Researcher: This site on the ribosome maturation factor RimM mixes greasy strand residues with charged neighbours and a polar loop, so a binder has to cover the nonpolar surface without stranding polar groups. We start from an 87-residue helical minibinder.

Target sequence: MEQFLKIGLIINTHGLKGELKVNPQTDNIDRFKKLKRVYIAGEEKQVEGCKFLNDKVVLKIQGIDGIEIANKYRNKYIEVKREDAVELPEGRYYVADIIGCKVLDEDGNYLGKVKEVIHTKNNDVYWVEGKKELLIPVLKTIVVKIDIENEEIIIKPVKTWLLE

Starting binder: QNEEDYEDLFEAFLYMLKKRGLSEEDPFEDFSDIFWYTLFQVYRFLGYEELRKRFRFLSDRIFDRLYKRFQEFRLRLKEKRLKKRNQ

Predicted starting complex, target first:
């Protein structure tokens, strides 16, 4: 069982003091402000500061104090232990908890498993891999239930989505 | 509302196609009806020229095959609606 959640990808350095520019992999980036302990390349790191730059997060990590050191972390994931994960508000989910969930419709038909979460302008879309490629917009009119503990997502039957 | 939902879904389909790729010989058999319906809805909003522009990452040959399959879907949808209306 995985005990780590990927919450961001380090895409670049920021500034001269070793800050890391992070592309978040959660829909609630404000949680980055509360992080104290993260893992990068399997190593525990202490977060000293957090700020936001447009849609990116800028983190200052203890011991990463210059551009040369910071560059070594490009393209590495920032992870947290599940026990350290902040509980999300109702209706929000970690991407890692959605990926791999079984998808069924209300009639009990198995549709596949979530392969990827695609972030779009207004709503996320779940890419489900099964007999057919299925993209599920995460809307209350389509997604009936998300049960992370049982790794199961229930949707309205696809035929009910189609507007005349 | 519904226009925004289809735009999101269309962007997701473009993302999927770019990441998965399409070969010159792709039969499009594993595409669900929701794909074709999404394309239908977006086509209604944008028209052919903008649709082709959004699919510029596809070669003309691949796009023409995709568009032909889409036109077949549109015809089947139109025929289904006519039969339903006549009953």
């Amino acid at each position: 069982m995985e005990q780590f959640l990927k919450i961001g990808l380090i895409i670049n350095t920021h500034g001269l003091k070793g800050e890391l520019k992070v592309n978040p992999q959660t829909d609630n980036i404000d949680r980055f402000k509360k992080l104290k302990r993260v893992y990068i390349a399997g190593e525990e790191k202490q977060v000293e500061g957090c700020k936001f730059l447009n849609d990116k997060v800028v983190l200052k990590i203890q011991g990463i104090d210059g551009i040369e050191i910071a560059n070594k972390y490009r393209n590495k994931y920032i992870e947290v232990k599940r026990e350290d994960a902040v509980e999300l508000p109702e209706g929000r989910y970690y991407v890692a908890d959605i990926i791999g969930c079984k998808v069924l419709d209300e009639d009990g038909n198995y549709l596949g498993k979530v392969k990827e979460v695609i972030h779009t302008k207004n709503n996320d879309v779940y890419w489900v891999e099964g007999k057919k490629e299925l993209l599920i917009p995460v809307l209350k009119t389509i997604v009936v239930k998300i049960d992370i503990e049982n790794e199961e997502i229930i949707i309205k039957p696809v035929k009910t989505w189609l507007l005349e | 509302q519904n226009e925004e939902d289809y735009e999101d879904l269309f962007e997701a389909f473009l993302y999927m196609l770019k990441k998965r790729g399409l070969s010159e010989e792709d039969p499009f058999e594993d595409f669900s009806d929701i794909f074709w319906y999404t394309l239908f809805q977006v086509y209604r909003f944008l028209g052919y020229e903008e649709l082709r522009k959004r699919f510029r990452f596809l070669s003309d040959r691949i796009f023409d095959r995709l568009y032909k399959r889409f036109q077949e879907f549109r015809l089947r949808l139109k025929e289904k609606r006519l039969k339903k209306r006549n009953q």

Modeller: Every structure and binding outcome here is computed, not measured. The binder's first helix lies across the target's strands, the loop after it meets their edge, and its second helix reaches the target's C-terminal end.

Researcher: Imagine the binder with D8P, Y15S and M16A, all in the first helix. How would its affinity compare?

Modeller: Predicted affinity is far lower, with no reliable pose. Originally, D8 hydrogen-bonds to the target's T120, N122 and N123, Y15 bonds to E116 and rests on I118, and M16 covers W127, E133 and L135. Proline cannot make those side-chain bonds, and serine and alanine lack reach, so any of them could be responsible.

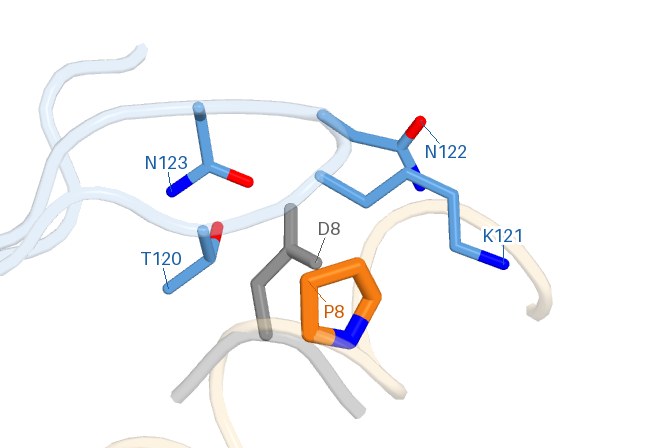
Binder change D8P beside target T120, K121, N122 and N123, with the old side chain gray, the new one orange and target residues blue. Throughout, dashed lines are the polar contacts of just the one model drawn; the description keeps to bonds found in a majority of the models.

Researcher: Can you tell me whether Y15K and M16L, with I34Y in the second helix, damage the interface?

Modeller: Yes, predicted binding suffers badly, and no placement is convincing. Lysine lacks the ring that lay on target I118, leucine branches where methionine is slender, and tyrosine adds bulk where I34 met target W161 and L162. Their effects cannot be separated.

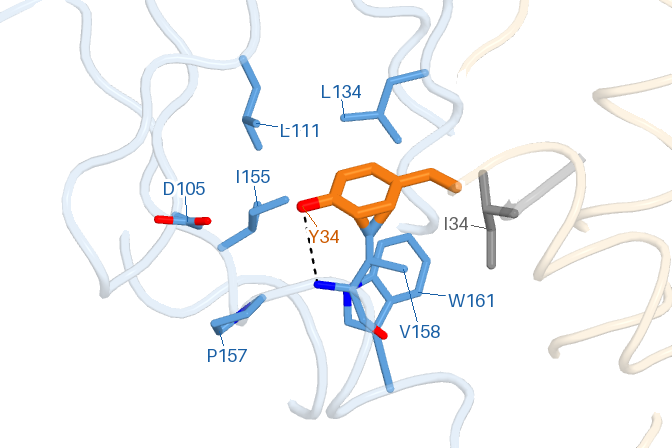
Binder change I34Y among target residues including L134, V158 and W161.

Researcher: Is the binder improved by E4H, D8E and R20Q in the first helix?

Modeller: It appears not; predicted binding worsens. Position 4 only grazes the target either way. The longer E8 keeps its bonds to target T120 and N122 but trades N123's backbone for K121's. Q20 leaves target W127 and bonds to E133, which loses its contacts with binder M16 and D30. That disturbance may be the cost.

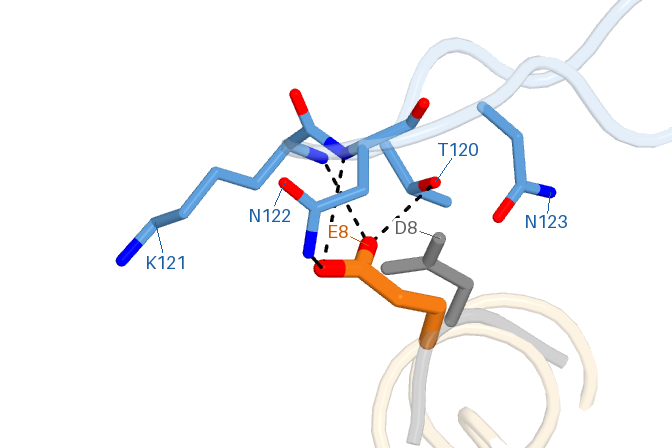
Binder change D8E beside target T120, K121, N122 and N123.

Researcher: Would E4P, A12M and I34A compromise the binder's hold?

Modeller: Very likely: the predicted hold is far weaker, and the pose is uncertain. A12, midway along the first helix, sits against target I118 and V125, where methionine may not fit. Alanine at 34 also offers target W161 less surface, and proline could disturb the helix's start.

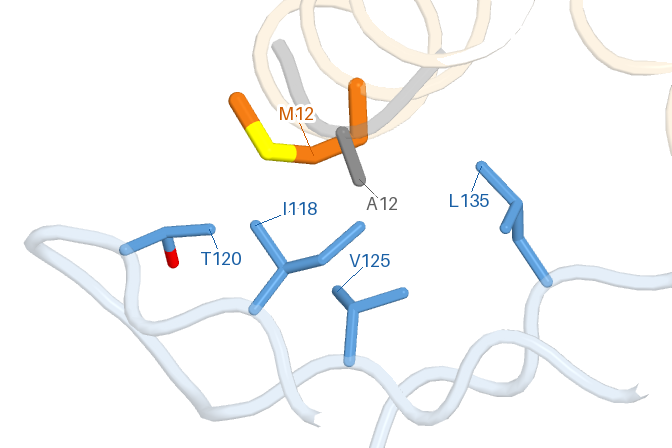
Binder change A12M near target I118, T120, V125 and L135.

Researcher: Briefly: F13I in the first helix, L75I and E79A in the fourth, and binding?

Modeller: Predicted binding improves, making this the running best. I13 rests on target L135 as the phenylalanine did, while 75 and 79 have no lasting target contact before or after. Elsewhere, binder E7 gains a salt bridge to target K121, D8 bonds to K121's backbone, E4 meets N122, and D30 no longer sits close to like-charged E133. The helix may seat better, but no single change can take credit.

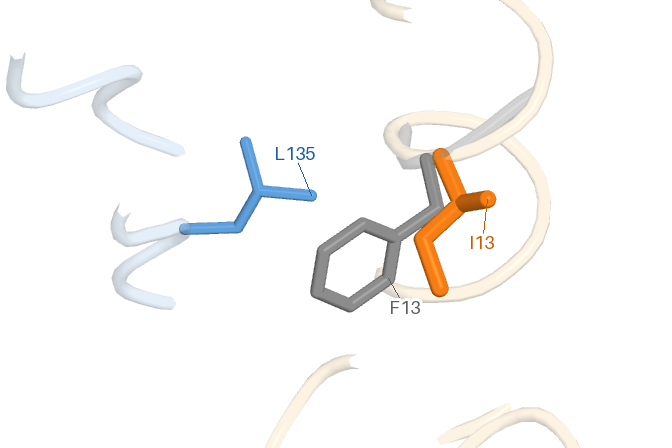
Binder change F13I beside target L135.

Researcher: With Y6W and E7I in the first helix and K84R in the fourth, does it hold on as well as before?

Modeller: Yes, about as well in the prediction, so the running best stands. Either ring at 6 only brushes target L162, I7 gives up the K121 salt bridge, and R84 loses a faint touch with E164. Binder D5 and L9 gain contacts while E4, D8 and E11 lose some, perhaps an even trade.

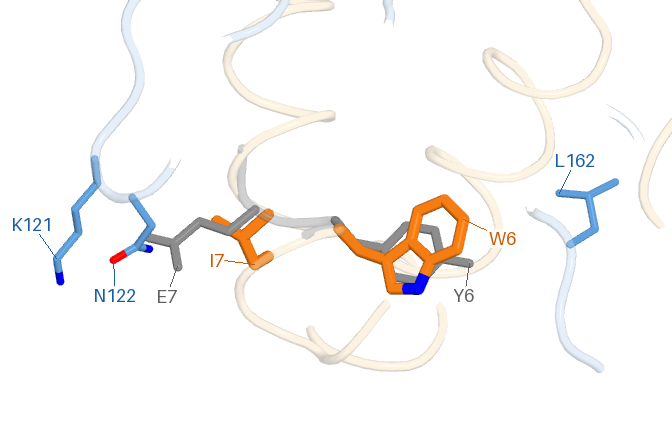
Binder changes E7I and Y6W near target K121, N122 and L162.

Researcher: Imagine a version differing from the running best only by A12L, I13L and K84I. How would affinity compare?

Modeller: It is predicted to be much lower, with no trustworthy pose. Binder A12 nestles among target I118, V125 and L135, I13 also touches L135, and K84 is marginal. As with methionine earlier, I suspect crowding at 12.

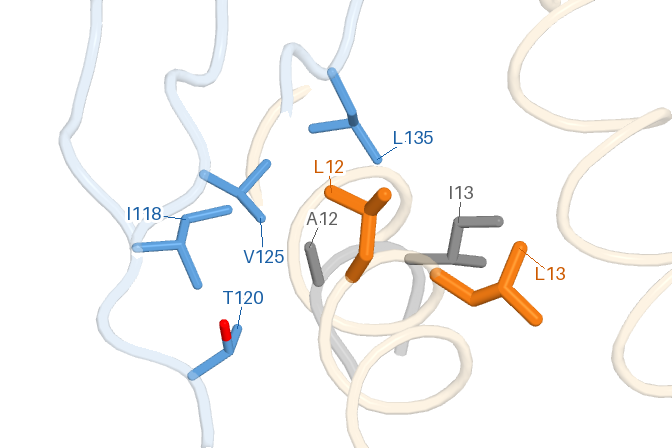
Binder changes A12L and I13L, laid onto the earlier pose, near target I118, T120, V125 and L135.

Researcher: Do Q1M at the N-terminus, L9D and M16L damage the interface?

Modeller: Yes, severely in the model, which finds no dependable pose. Q1 touched target L162. L9, in the first helix, covered target L135 and P137, where aspartate would probably bury an unpaired charge. Leucine at 16 may also fit poorly against target W127.

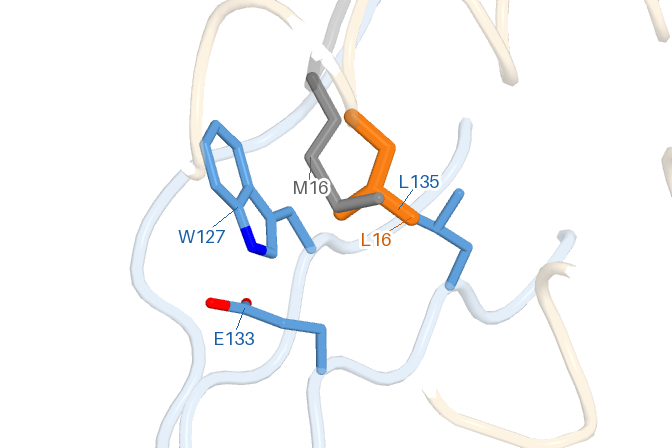
Binder change M16L, laid onto the earlier pose, beside target W127, E133 and L135.

Researcher: Is the binder improved by D8F and M16E, with Y37N in the second helix?

Modeller: Evidently not; predicted binding falls sharply and the pose is unresolved. Phenylalanine cannot replace D8's hydrogen bonds to the target loop, and glutamate at 16 would bring negative charge near target E133. Asparagine also removes the ring that lay along target L162, L163 and E164. Each is a plausible cause.

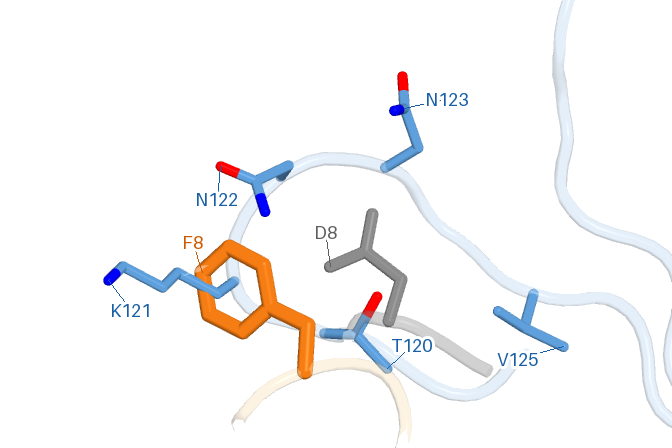
Binder change D8F, laid onto the earlier pose, near target T120, K121, N122, N123 and V125.

Researcher: Would E72D, in the fourth helix, compromise the hold?

Modeller: Unlikely; the predicted hold stays about the same, and the change is not kept. Neither acid steadily touches the target. Binder D8 loses a bond to target N123 and Y37 loses packing on E164, apparently at little cost.

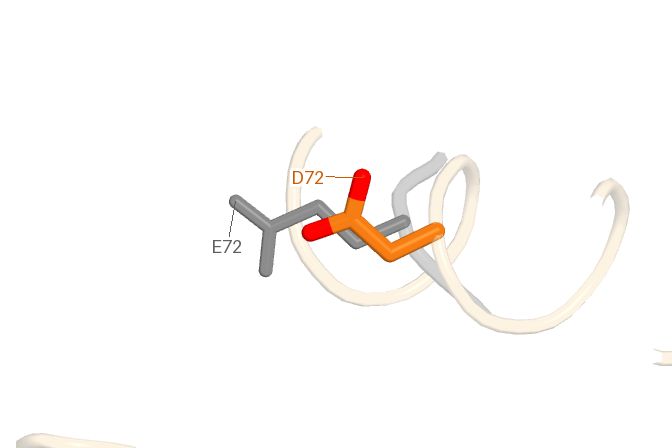
Binder change E72D, with no target residue close enough to draw.

Researcher: Briefly: D30L, in the loop after the first helix, and binding?

Modeller: It improves predicted binding and joins the running best. The backbone hydrogen bond to target E133 survives, and now the leucine and binder R20 both lie against E133, although E29 loses its bond to target K132 and D8 one to N123. This change comes alone, so it earns the credit. Probably an uncharged side chain is a better neighbour for glutamate than another acid is.

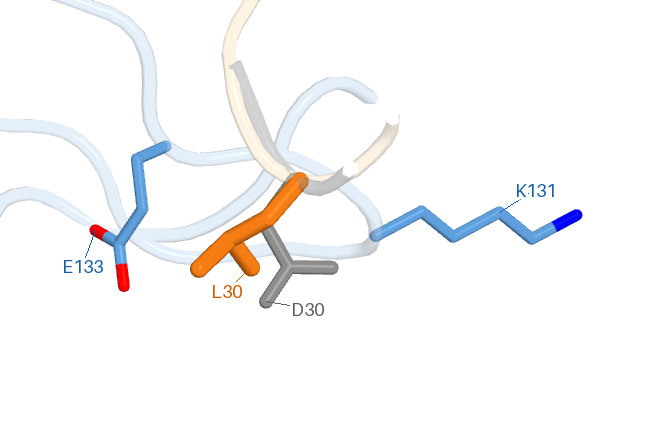
Binder change D30L beside target K131 and E133.

Researcher: Does the M16P variant still hold on as well?

Modeller: No, it is predicted to hold far less well, with no settled pose. Proline gives up methionine's reach across target W127, E133 and L135, and it lacks the backbone NH a helix needs. Lost packing, a distorted helix or both could explain it.

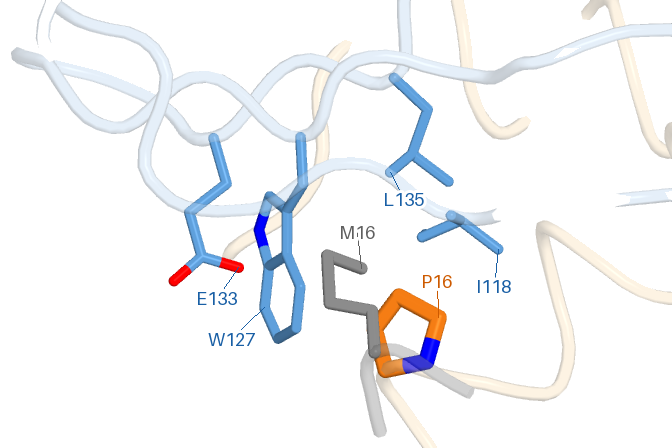
Binder change M16P near target I118, W127, E133 and L135.

Researcher: Imagine R20K, Y37E and the loop change E25A. How would affinity compare with the running best?

Modeller: Predicted affinity is lower. K20 keeps arginine's packing on target W127 and its salt bridge to E133, and 25 stays clear of the target. E37 still touches target L162 but loses tyrosine's packing on L163 and its bonds to the L163 and E164 backbone. That seems the likeliest cause, despite small gains at binder D8 and S32.

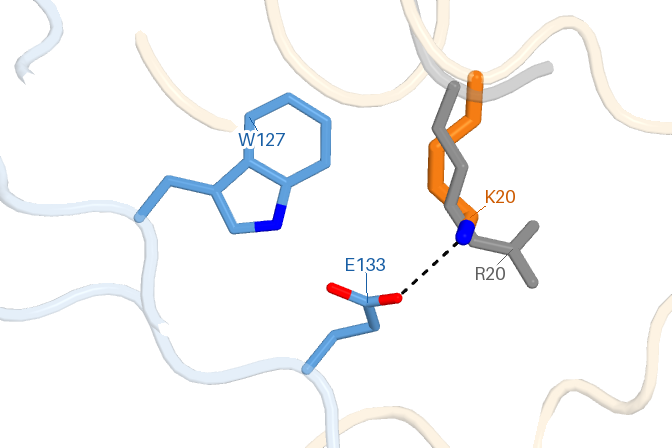
Binder change R20K beside target W127 and E133.

Researcher: Do D5T in the first helix, K53R in the third and K83I in the fourth damage the interface?

Modeller: No, predicted binding benefits, and this becomes the running best. D5 touched target L139, while T5 reaches P137 too, and its methyl group plausibly suits that nonpolar patch. Binder D8 gains packing on target N123, and F28 a backbone bond to K132. Positions 53 and 83 make no lasting contact, though indirect effects remain possible.

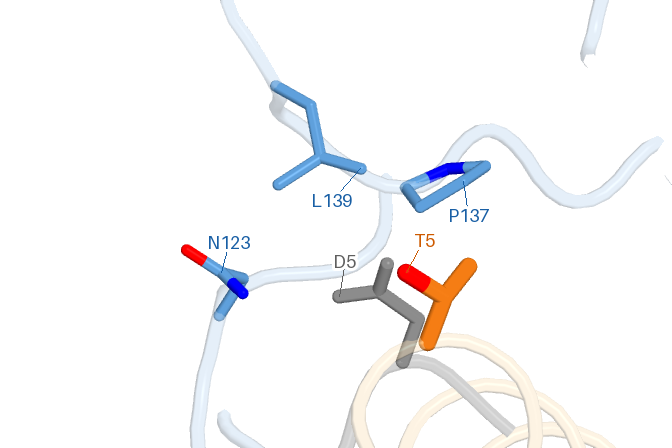
Binder change D5T near target N123, P137 and L139.

Researcher: Is the binder improved by A12L, Y15L and R20K?

Modeller: It appears not; predicted binding is far worse, with no credible pose. Leucine may crowd the space at 12, and at 15 it cannot supply tyrosine's bond to target E116 or its flat face against I118 and W127. K20 kept its contacts earlier, so it is the weaker suspect.

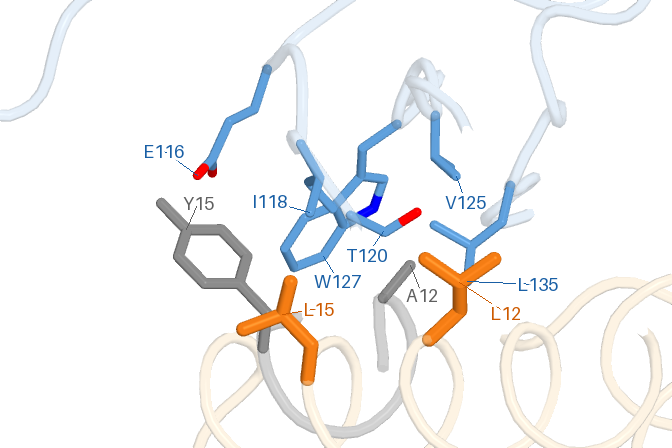
Binder changes A12L and Y15L, laid onto the earlier pose, near target E116, I118, V125, W127 and L135.

Researcher: Which design comes out best, and what does this target want?

Modeller: The best carries D5T, F13I, D30L, K53R, L75I, E79A and K83I. Its modelled interface is confident, and it is predicted to bind far better than the start.

Final binder: QNEETYEDLFEAILYMLKKRGLSEEDPFELFSDIFWYTLFQVYRFLGYEELRRRFRFLSDRIFDRLYKRFQEFRIRLKAKRLIKRNQ

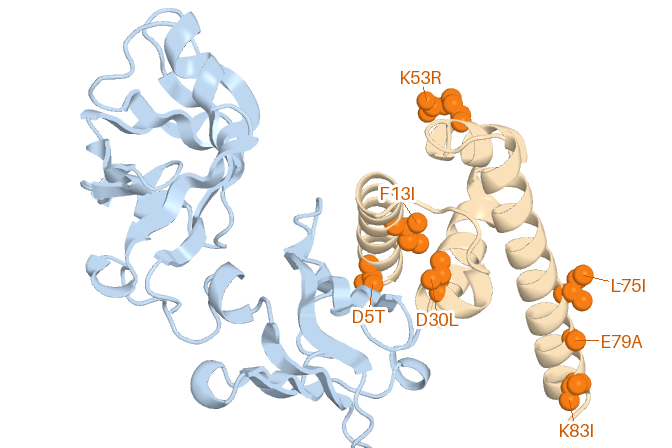
The final complex, with the target pale blue, the binder pale orange and side chains that differ from the start as orange spheres.

Modeller: The predictions favor a first helix with a closely fitted nonpolar face: small A12 against target I118, V125 and L135, with L9 and I13 on L135, T5 by P137 and L139, and flexible M16 across W127. Around it they favor matched polar groups: binder D8 bonding into the target's T120 to N123 loop, Y15 and K19 meeting E116, and R20 pairing with E133. Beyond that helix, they favor uncharged L30 in a loop whose backbone bonds to target E133, with I34 on W161 and aromatic Y37 on L163.

They disfavor proline at 16 and, less certainly because these came in combinations, bulk at 12, acids at 9, 16 or 37, and replacing D8 or Y15.